Scientist: The target is a DC1 domain-containing protein from Lamiales, possibly just one domain of it. The binder is a 63-residue minibinder.
Target sequence: MGTSYHHFSHPHPLEIIICNQQTKELSPSSSCPGCNLKPSGVIYSCTICEFLLHKKCFEMPKMITHVGHKGHPFTLLPEPTYATGFFRCDACWGVGNGFSYHCRPCGMDLHLLCAALPLTITHAAHAHKLHLVYGSPYANKNFICDICKAFGQDHWLYRCGSCGFDAHLGCAAAGGV
Starting binder: MSYEEFAIRFRDKEEAKRFLKAFYDVSDEEFEEALKEAEEEGFDKNLGFKIEDGKLYLKVEEV

Structure prediction before any mutation:
């Protein structure tokens, strides 16, 4: 019987398992509520029910501040405060239903992984570093993502200001290969 | 030269260490050395970081 761990978001004890080892069967539909992705690598798994967290999601701080939103801290919430059971991430405008960083004074919400994004990133589609920008730089508030060619809106983006290269957060971060 | 700087700021040093170990494989020794170089002050400070050429740097900021 392995070491027992606790996370504030869950009442039951957790144990560390490695997904590529078959020490515990996981449902094919299992997902981490921290990032809403399938379990992979090192996870903290509930000994009683199907709750699990990736190691990275488990280690996210309970309170942070963020360069893009100075003056107010974000609190890690294990579920949305809204009656719908969902939040919209202000960084990517994607929907979430699990963990979020929430700013009570302003109502701003962030996915955990959006909050953890670097200020600069590189991507194979562009020779220069891209910088995190906290809204569209254009008067009409729209941009065209130069990676996927679809429109973006007045959410955050990665941008090379000198070249005018714009990218969705997900496109820039996911395509780092 | 590799240079990555981050927008997230930590309010607690132990949480910062756990995050950096999980996300960037930072060792205990690397974290403690970077903290010493940053001239730590107070308990309500914001702690930022960057990684330059594989080396961790910490920055202590006023709340």
């Amino acid at each position: 019987m392995g070491t027992s761990y606790h996370h504030f978001s869950h009442p039951h004890p957790l144990e560390i398992i490695i997904c590529n080892q078959q020490t515990k069967e996981l449902s094919p539909s299992s997902s981490c509520p921290g990032c809403n992705l399938k379990p992979s690598g090192v996870i903290y798994s509930c000994t009683i029910c199907e709750f699990l967290l990736h190691k990275k999601c488990f280690e996210m701080p309970k309170m942070i501040t963020h360069v893009g939103h100075k003056g107010h801290p974000f609190t890690l919430l294990p579920e949305p405060t809204y009656a719908t059971g969902f939040f919209r991430c202000d960084a990517c405008w994607g929907v979430g239903n699990g963990f979020s960083y929430h700013c009570r004074p302003c109502g701003m919400d962030l996915h955990l992984l959006c909050a953890a994004l670097p200020l600069t990133i590189t991507h194979a589609a562009h020779a220069h570093k891209l910088h995190l920008v906290y809204g569209s730089p254009y008067a009409n508030k729209n941009f065209i993502c130069d990676i996927c060619k679809a429109f973006g809106q007045d959410h955050w983006l990665y941008r090379c200001g000198s070249c005018g290269f714009d990218a969705h957060l997900g496109c820039a971060a996911a395509g780092g290969v | 030269m590799s240079y990555e700087e981050f927008a997230i700021r930590f309010r607690d040093k132990e949480e910062a260490k756990r995050f950096l170990k999980a996300f960037y494989d930072v060792s205990d020794e690397e974290f403690e050395e970077a903290l010493k170089e940053a001239e730590e002050e107070g308990f309500d400070k914001n702690l930022g970081f960057k990684i330059e050429d594989g080396k961790l740097y910490l920055k202590v900021e006023e709340v």
How does this starting design sit?

Colleague: Its first loop and strand lie along the target's M63–V67 stretch and the loop at L119. Backbone H-bonds join the binder's E5, A7 and R9 to the target's L119, V67 and T65. The binder's first helix covers the target's K55–P61 and reaches L113 and A116, with R18 in a salt bridge to the target's E59. From the second strand, N46 H-bonds to T65. No laboratory measurement stands behind any of this: structures and binding effects alike are computed predictions.

Scientist: Take the double mutant Y3W plus F10Y. In the binder's loop, Y3 only grazes the target's T120 and K129, while F10, in the first strand, packs on P61. Is the pair favourable for binding?

Colleague: Unfavourable, by a wide margin in the predictions, so the start remains the running best. The model gives no trustworthy pose, leaving no new contacts to read. Y10 adds a polar hydroxyl where a plain ring met proline, which may hurt, but the two substitutions can't be separated.

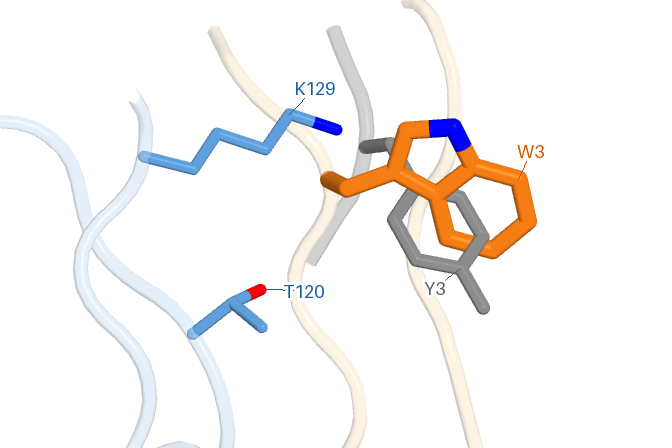
Close-up of Y3W near the target's T120 and K129, with the old side chain gray, the new one orange and the target blue. The close-ups each come from a single predicted structure, whose polar contacts are dashed; only those that persist from model to model count as bonds in the text.

Scientist: Next, F23W on the binder's first helix. F23 packs on the target's K56, M60, L113 and A116. Does binding drop?

Colleague: No, it is predicted to climb, and W23 is carried forward. It keeps all four contacts and adds a side-chain H-bond to the backbone of K56, though the binder's F19 loses its contact with A116. Tryptophan is a larger aromatic that can also H-bond, which probably suits this mixed patch.

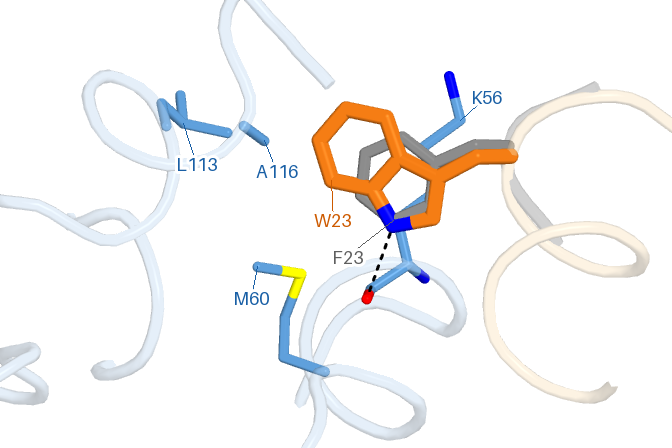
Close-up of F23W with the target's K56, M60, L113 and A116.

Scientist: Now F6T, in the binder's first loop, where F6 packs on the target's P118. Does that undermine what the running best already does well?

Colleague: No, the predictions have it building on it, and T6 is carried forward. T6 itself only brushes L119, but the binder's R9 now also packs on V67, and F19 is back on A116. Perhaps a smaller side chain lets its neighbours settle more closely.

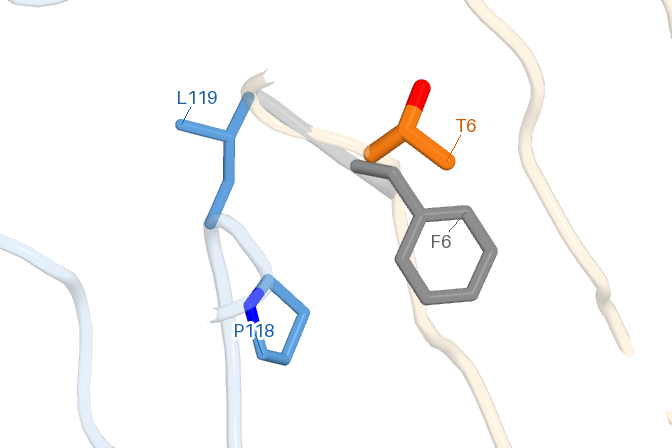
Close-up of F6T with the target's P118 and L119.

Scientist: N46L changes the second strand, where N46 H-bonds to the target's T65 and packs on it. True or false: it makes a weaker binder?

Colleague: False; predicted binding barely shifts, and the running best keeps N46. L46 gives up the H-bond but still packs on T65, while the binder's I8 loses A116. Leucine's greasy bulk may roughly offset the lost polar contact.

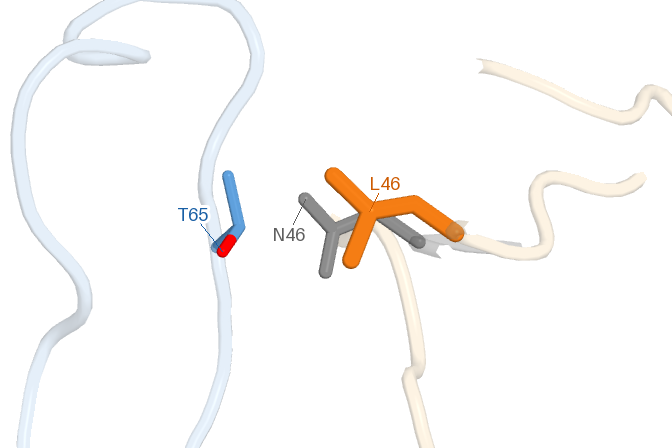
Close-up of N46L with the target's T65.

Scientist: The next mutant pairs R9M with R11Y. R9 has its backbone H-bond to the target's T65 and packs on T65 and V67; R11 packs on M63. Favourable?

Colleague: Unfavourable, the predictions say, so both arginines stay. M9 keeps every contact R9 had, and Y11 even gains I64, T65 and P73, with an H-bond to T65. The contacts don't explain the drop, and nothing here says which substitution causes it.

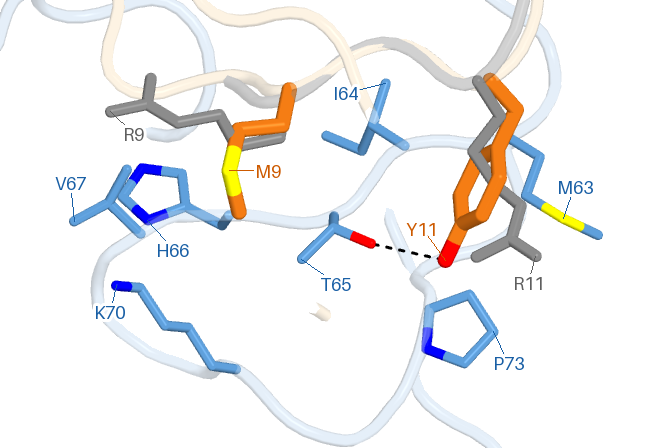
Close-up of R9M and R11Y with the target's M63, I64, T65, H66, V67, K70 and P73.

Scientist: Then A7G with E15S. A7 packs on the target's H66 and L119 and has the backbone H-bond with V67. E15, on the first helix, packs on P61 and H-bonds to the backbone of K62. Does binding drop?

Colleague: No, it is predicted to climb, and both substitutions are carried forward. G7 keeps only the backbone H-bond, and S15 keeps only the packing on P61. Fewer contacts with a better prediction is a puzzle the contacts don't solve, and the credit can't be divided between the two.

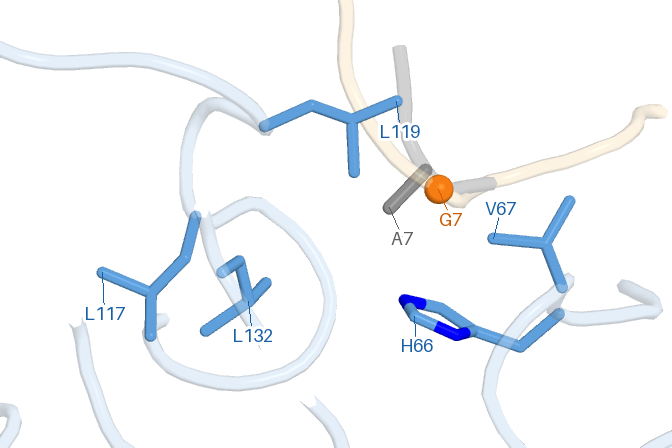
Close-up of A7G with the target's H66, V67, L117, L119 and L132.

Scientist: I8Y next. In the first strand, I8 packs on the target's I64, A115 and A116. Does the change undermine the running best?

Colleague: Yes, badly, according to the predictions, so I8 stays. Y8 holds those three contacts and adds M60 and Y101, but the binder's F19 loses A116. The likely trouble is size: a bulky ring with a polar hydroxyl seems to crowd a spot that isoleucine fills well.

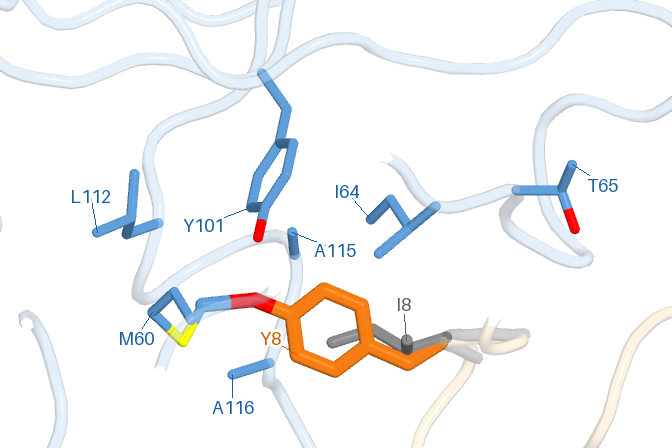
Close-up of I8Y with the target's M60, I64, T65, Y101, L112, A115 and A116.

Scientist: E5D comes with R18E. E5 has a backbone H-bond with the target's L119 and packs on it; R18 packs on E59 and forms the salt bridge. True or false: a weaker binder?

Colleague: True, it is predicted to be weaker, and the running best is unchanged. D5 keeps both of E5's contacts. E18 still packs on E59, but now sets one negative charge beside another, which is the likelier culprit, though the pair was not split.

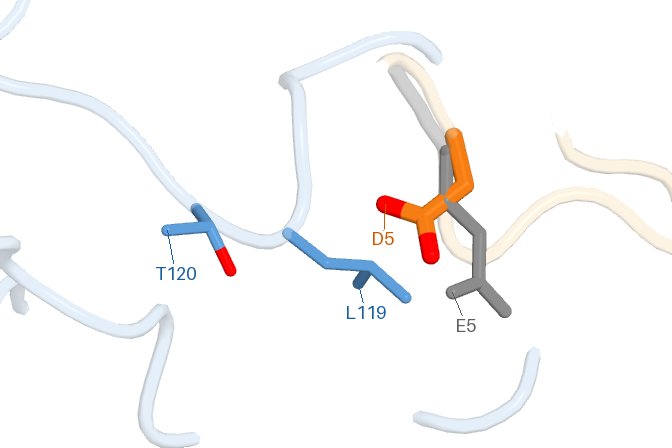
Close-up of E5D with the target's L119 and T120.

Scientist: What about R9N alone? R9 has that backbone H-bond to the target's T65 and packs on T65 and V67. Favourable?

Colleague: Unfavourable, on the computed ranking, and R9 stays. N9 keeps the backbone H-bond but loses the packing on both residues. Asparagine is shorter, so it probably offers too little surface here.

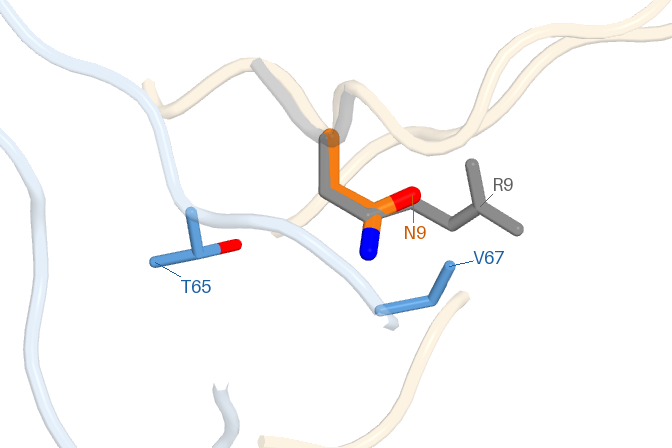
Close-up of R9N with the target's T65 and V67.

Scientist: Now E4Q with F10P. E4, in the loop, only skims the target's P118, and F10 packs on P61. Does binding drop?

Colleague: Yes, a large predicted drop, so neither is kept. Q4 skims P118 as before and P10 still packs on P61. Elsewhere the binder's R11 gains I64, F19 trades A116 for P61, N46 packs on T65 and A22 leaves K55. Proline is rigid and lacks phenylalanine's ring, so it may be to blame, but the pairing leaves that open.

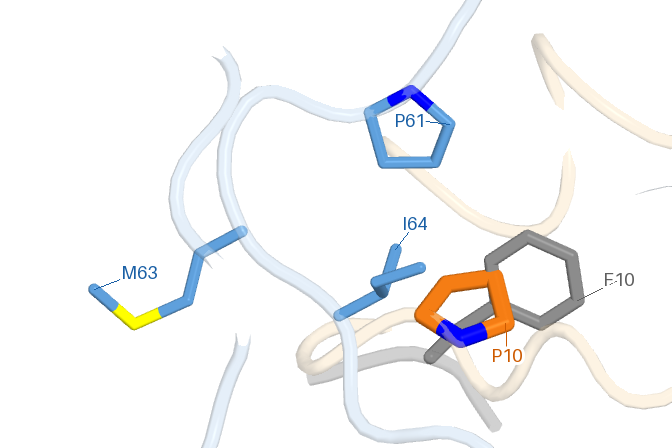
Close-up of F10P with the target's P61, M63 and I64.

Scientist: E5L puts a greasy side chain where E5 packs on the target's L119 and has its backbone H-bond. Does it undermine the running best?

Colleague: Yes, it is predicted to, and E5 stays. L5 keeps the backbone H-bond but its side chain no longer packs on L119, although the binder's E4 now does. That lost packing is a plausible cause; greasiness alone evidently doesn't secure a greasy contact.

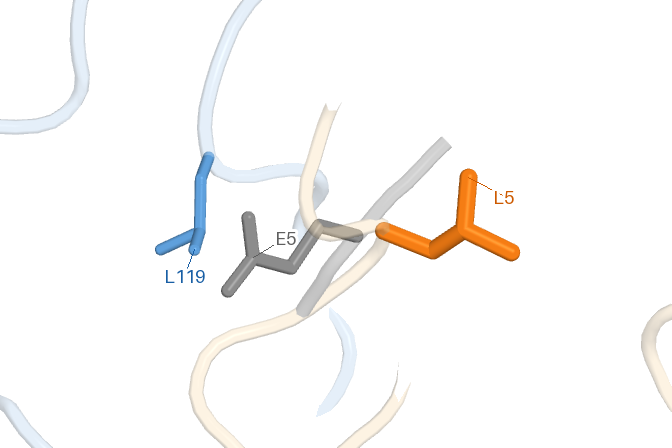
Close-up of E5L with the target's L119.

Scientist: S15K and F19V both fall on the first helix. S15 packs on the target's P61, and F19 on M60 and A116. True or false: a weaker binder?

Colleague: True, and much weaker in the predictions; the running best holds. K15 still packs on P61. V19 keeps M60 and picks up P61 but loses A116, while the binder's N46 gains packing on T65. Valine is much smaller than phenylalanine and probably fills less of the space, though K15 may share the blame.

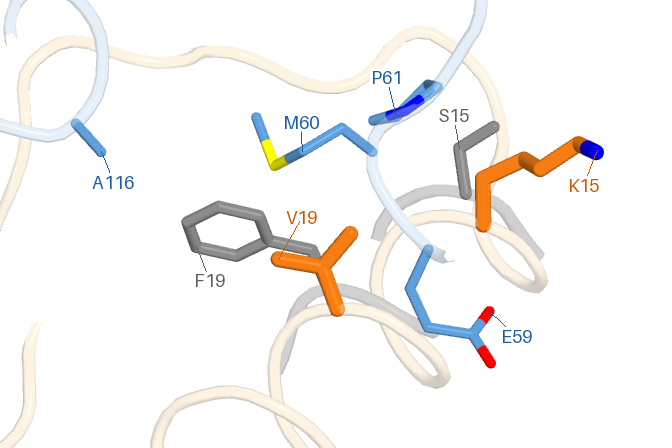
Close-up of F19V and S15K with the target's E59, M60, P61 and A116.

Scientist: Back to the second strand with N46V. In the running best, N46 H-bonds to the target's T65. Favourable?

Colleague: Unfavourable, as modelled, so N46 stays. V46 has no H-bond and scarcely reaches T65. Valine is shorter than the leucine that held level here, and probably too short to replace the polar contact with packing.

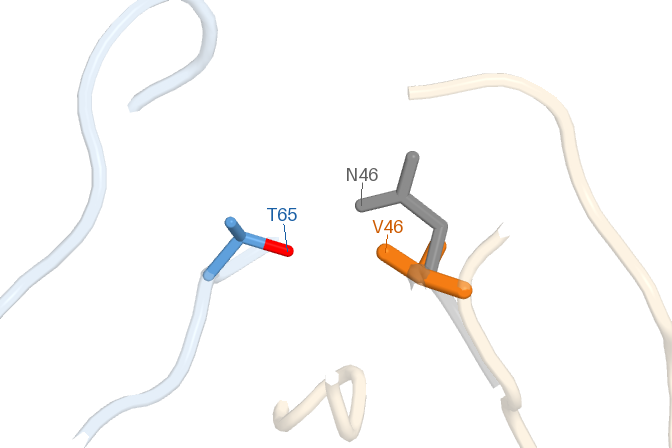
Close-up of N46V with the target's T65.

Scientist: E5I, then, at the position that packs on the target's L119 and H-bonds to it through the backbone. Does binding drop?

Colleague: Yes, sharply in the predictions, and E5 is kept. I5 retains the backbone H-bond and loses the side-chain packing, just as L5 did. The shared loss may explain the direction, but the contacts don't show why isoleucine fares so badly.

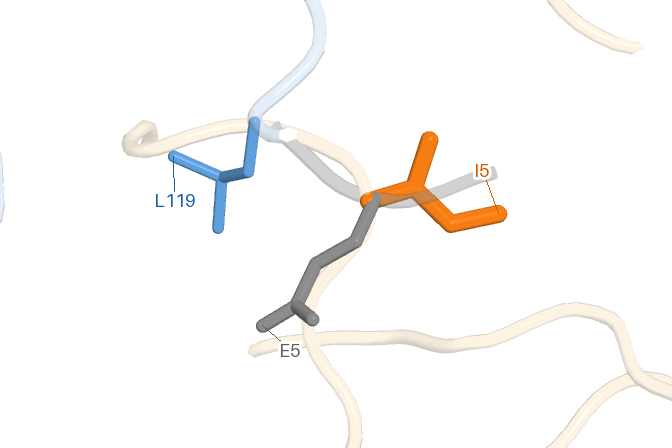
Close-up of E5I with the target's L119.

Scientist: And W23V? W23 packs on the target's K56, M60, L113 and A116 and H-bonds to the backbone of K56. Does losing it undermine the running best?

Colleague: Yes, by prediction, so W23 stays. V23 packs on K56 alone, with the H-bond and the other three contacts gone. A small side chain without a ring most likely can't span this patch.

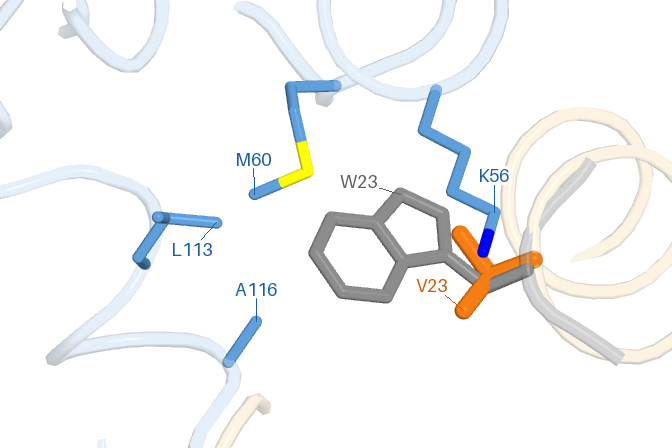
Close-up of W23V with the target's K56, M60, L113 and A116.

Scientist: R18E returns, this time with A22R. R18 has its salt bridge to the target's E59, and A22 packs on K55 and E59. True or false: a weaker binder?

Colleague: True, far weaker as predicted, and the running best stands. E18 has no steady contact. R22 packs on E59 and has a backbone H-bond to K55, and W23 also reaches E59, but S15 loses P61 and F19 swaps M60 and A116 for P61. Reversing the charge facing E59 probably hurts, though A22R came with it.

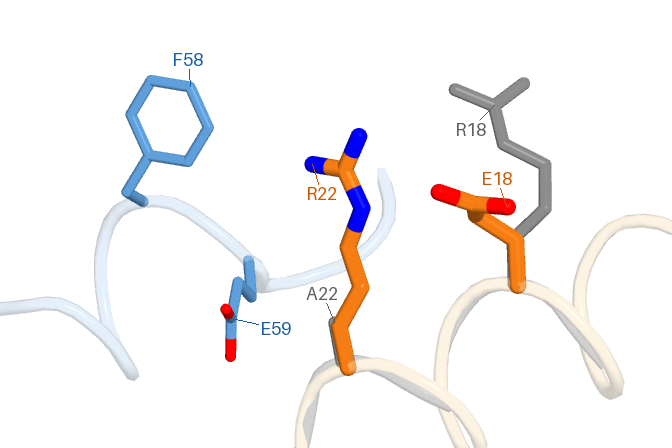
Close-up of A22R and R18E with the target's F58 and E59, the old binder laid onto the new pose.

Scientist: W23F comes with V63L. W23 has the contacts we just discussed, while V63, at the binder's tail, has no steady contact. Favourable?

Colleague: Neutral in the predictions, so the running best keeps W23 and V63. F23 loses the H-bond but packs on all four target residues, and L63 touches nothing steadily. The broad aromatic packing may count for more than the H-bond, though V63L could be masking a small effect.

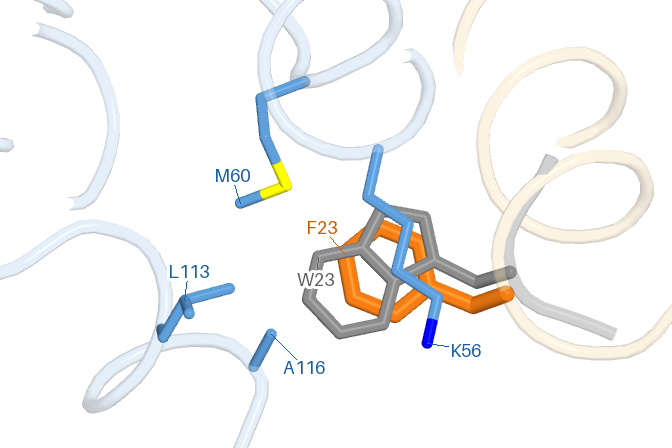
Close-up of W23F with the target's K56, M60, L113 and A116.

Scientist: R9W replaces the arginine that packs on the target's T65 and V67 beside its backbone H-bond to T65. Does binding drop?

Colleague: No, it is predicted to hold steady, and R9 remains. W9 keeps the backbone H-bond and loses the packing, exactly as N9 did. So those lost contacts can't by themselves explain asparagine's drop, nor do they explain this tie.

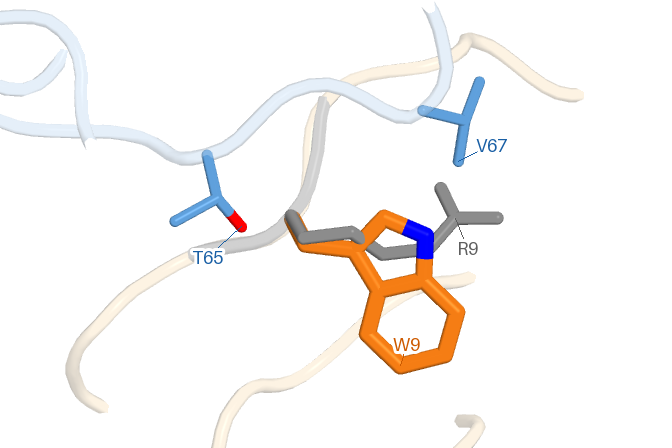
Close-up of R9W with the target's T65 and V67.

Scientist: E4I, alone: E4 just skims the target's P118. Does it undermine the running best?

Colleague: No, the predictions have it keeping pace, without displacing E4. I4 makes no steady contact. With so little touching to begin with, there was probably little to lose.

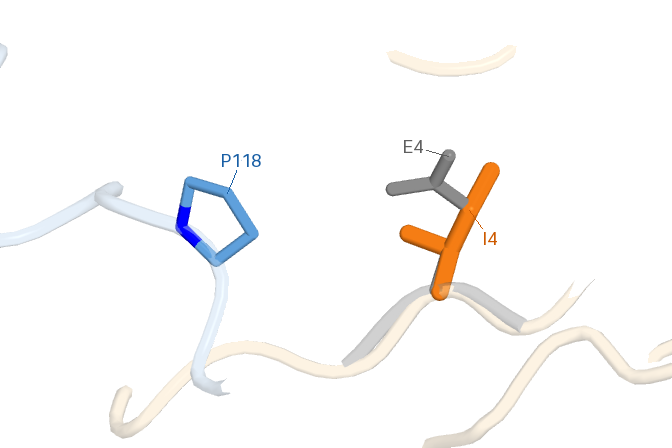
Close-up of E4I with the target's P118.

Scientist: So which design stands as the overall best?

Colleague: The one carrying F6T, A7G, E15S and F23W, predicted to bind far better than the start.
Final binder: MSYEETGIRFRDKESAKRFLKAWYDVSDEEFEEALKEAEEEGFDKNLGFKIEDGKLYLKVEEV

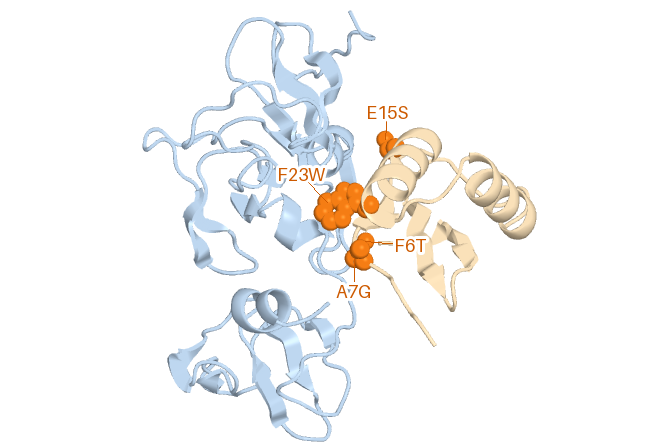
The whole final complex, target pale blue and binder pale orange, with side chains that differ from the start as orange spheres.

Scientist: What does this target want from a binder?

Colleague: The predictions favor a first loop and strand that keep their backbone H-bonds to the target's L119, V67 and T65. Along it, they favor E5 over leucine or isoleucine, a small T6 over phenylalanine, and I8 over a bulky tyrosine. G7 does well, but only alongside S15. Position 9 accepts arginine or tryptophan, not asparagine.

On the helix, position 23 wants a broad aromatic across K56, M60, L113 and A116; valine is too small. Keep F19 on M60 and A116, and F10 on P61, though their replacements were only tried in pairs. Keep R18 facing E59: both mutants with glutamate there fell, again in pairs. At position 46, asparagine or leucine serves T65 better than valine, while position 4 looks tolerant. Above all, avoid judging by contact alone: several mutants kept or gained contacts and were still predicted to be worse.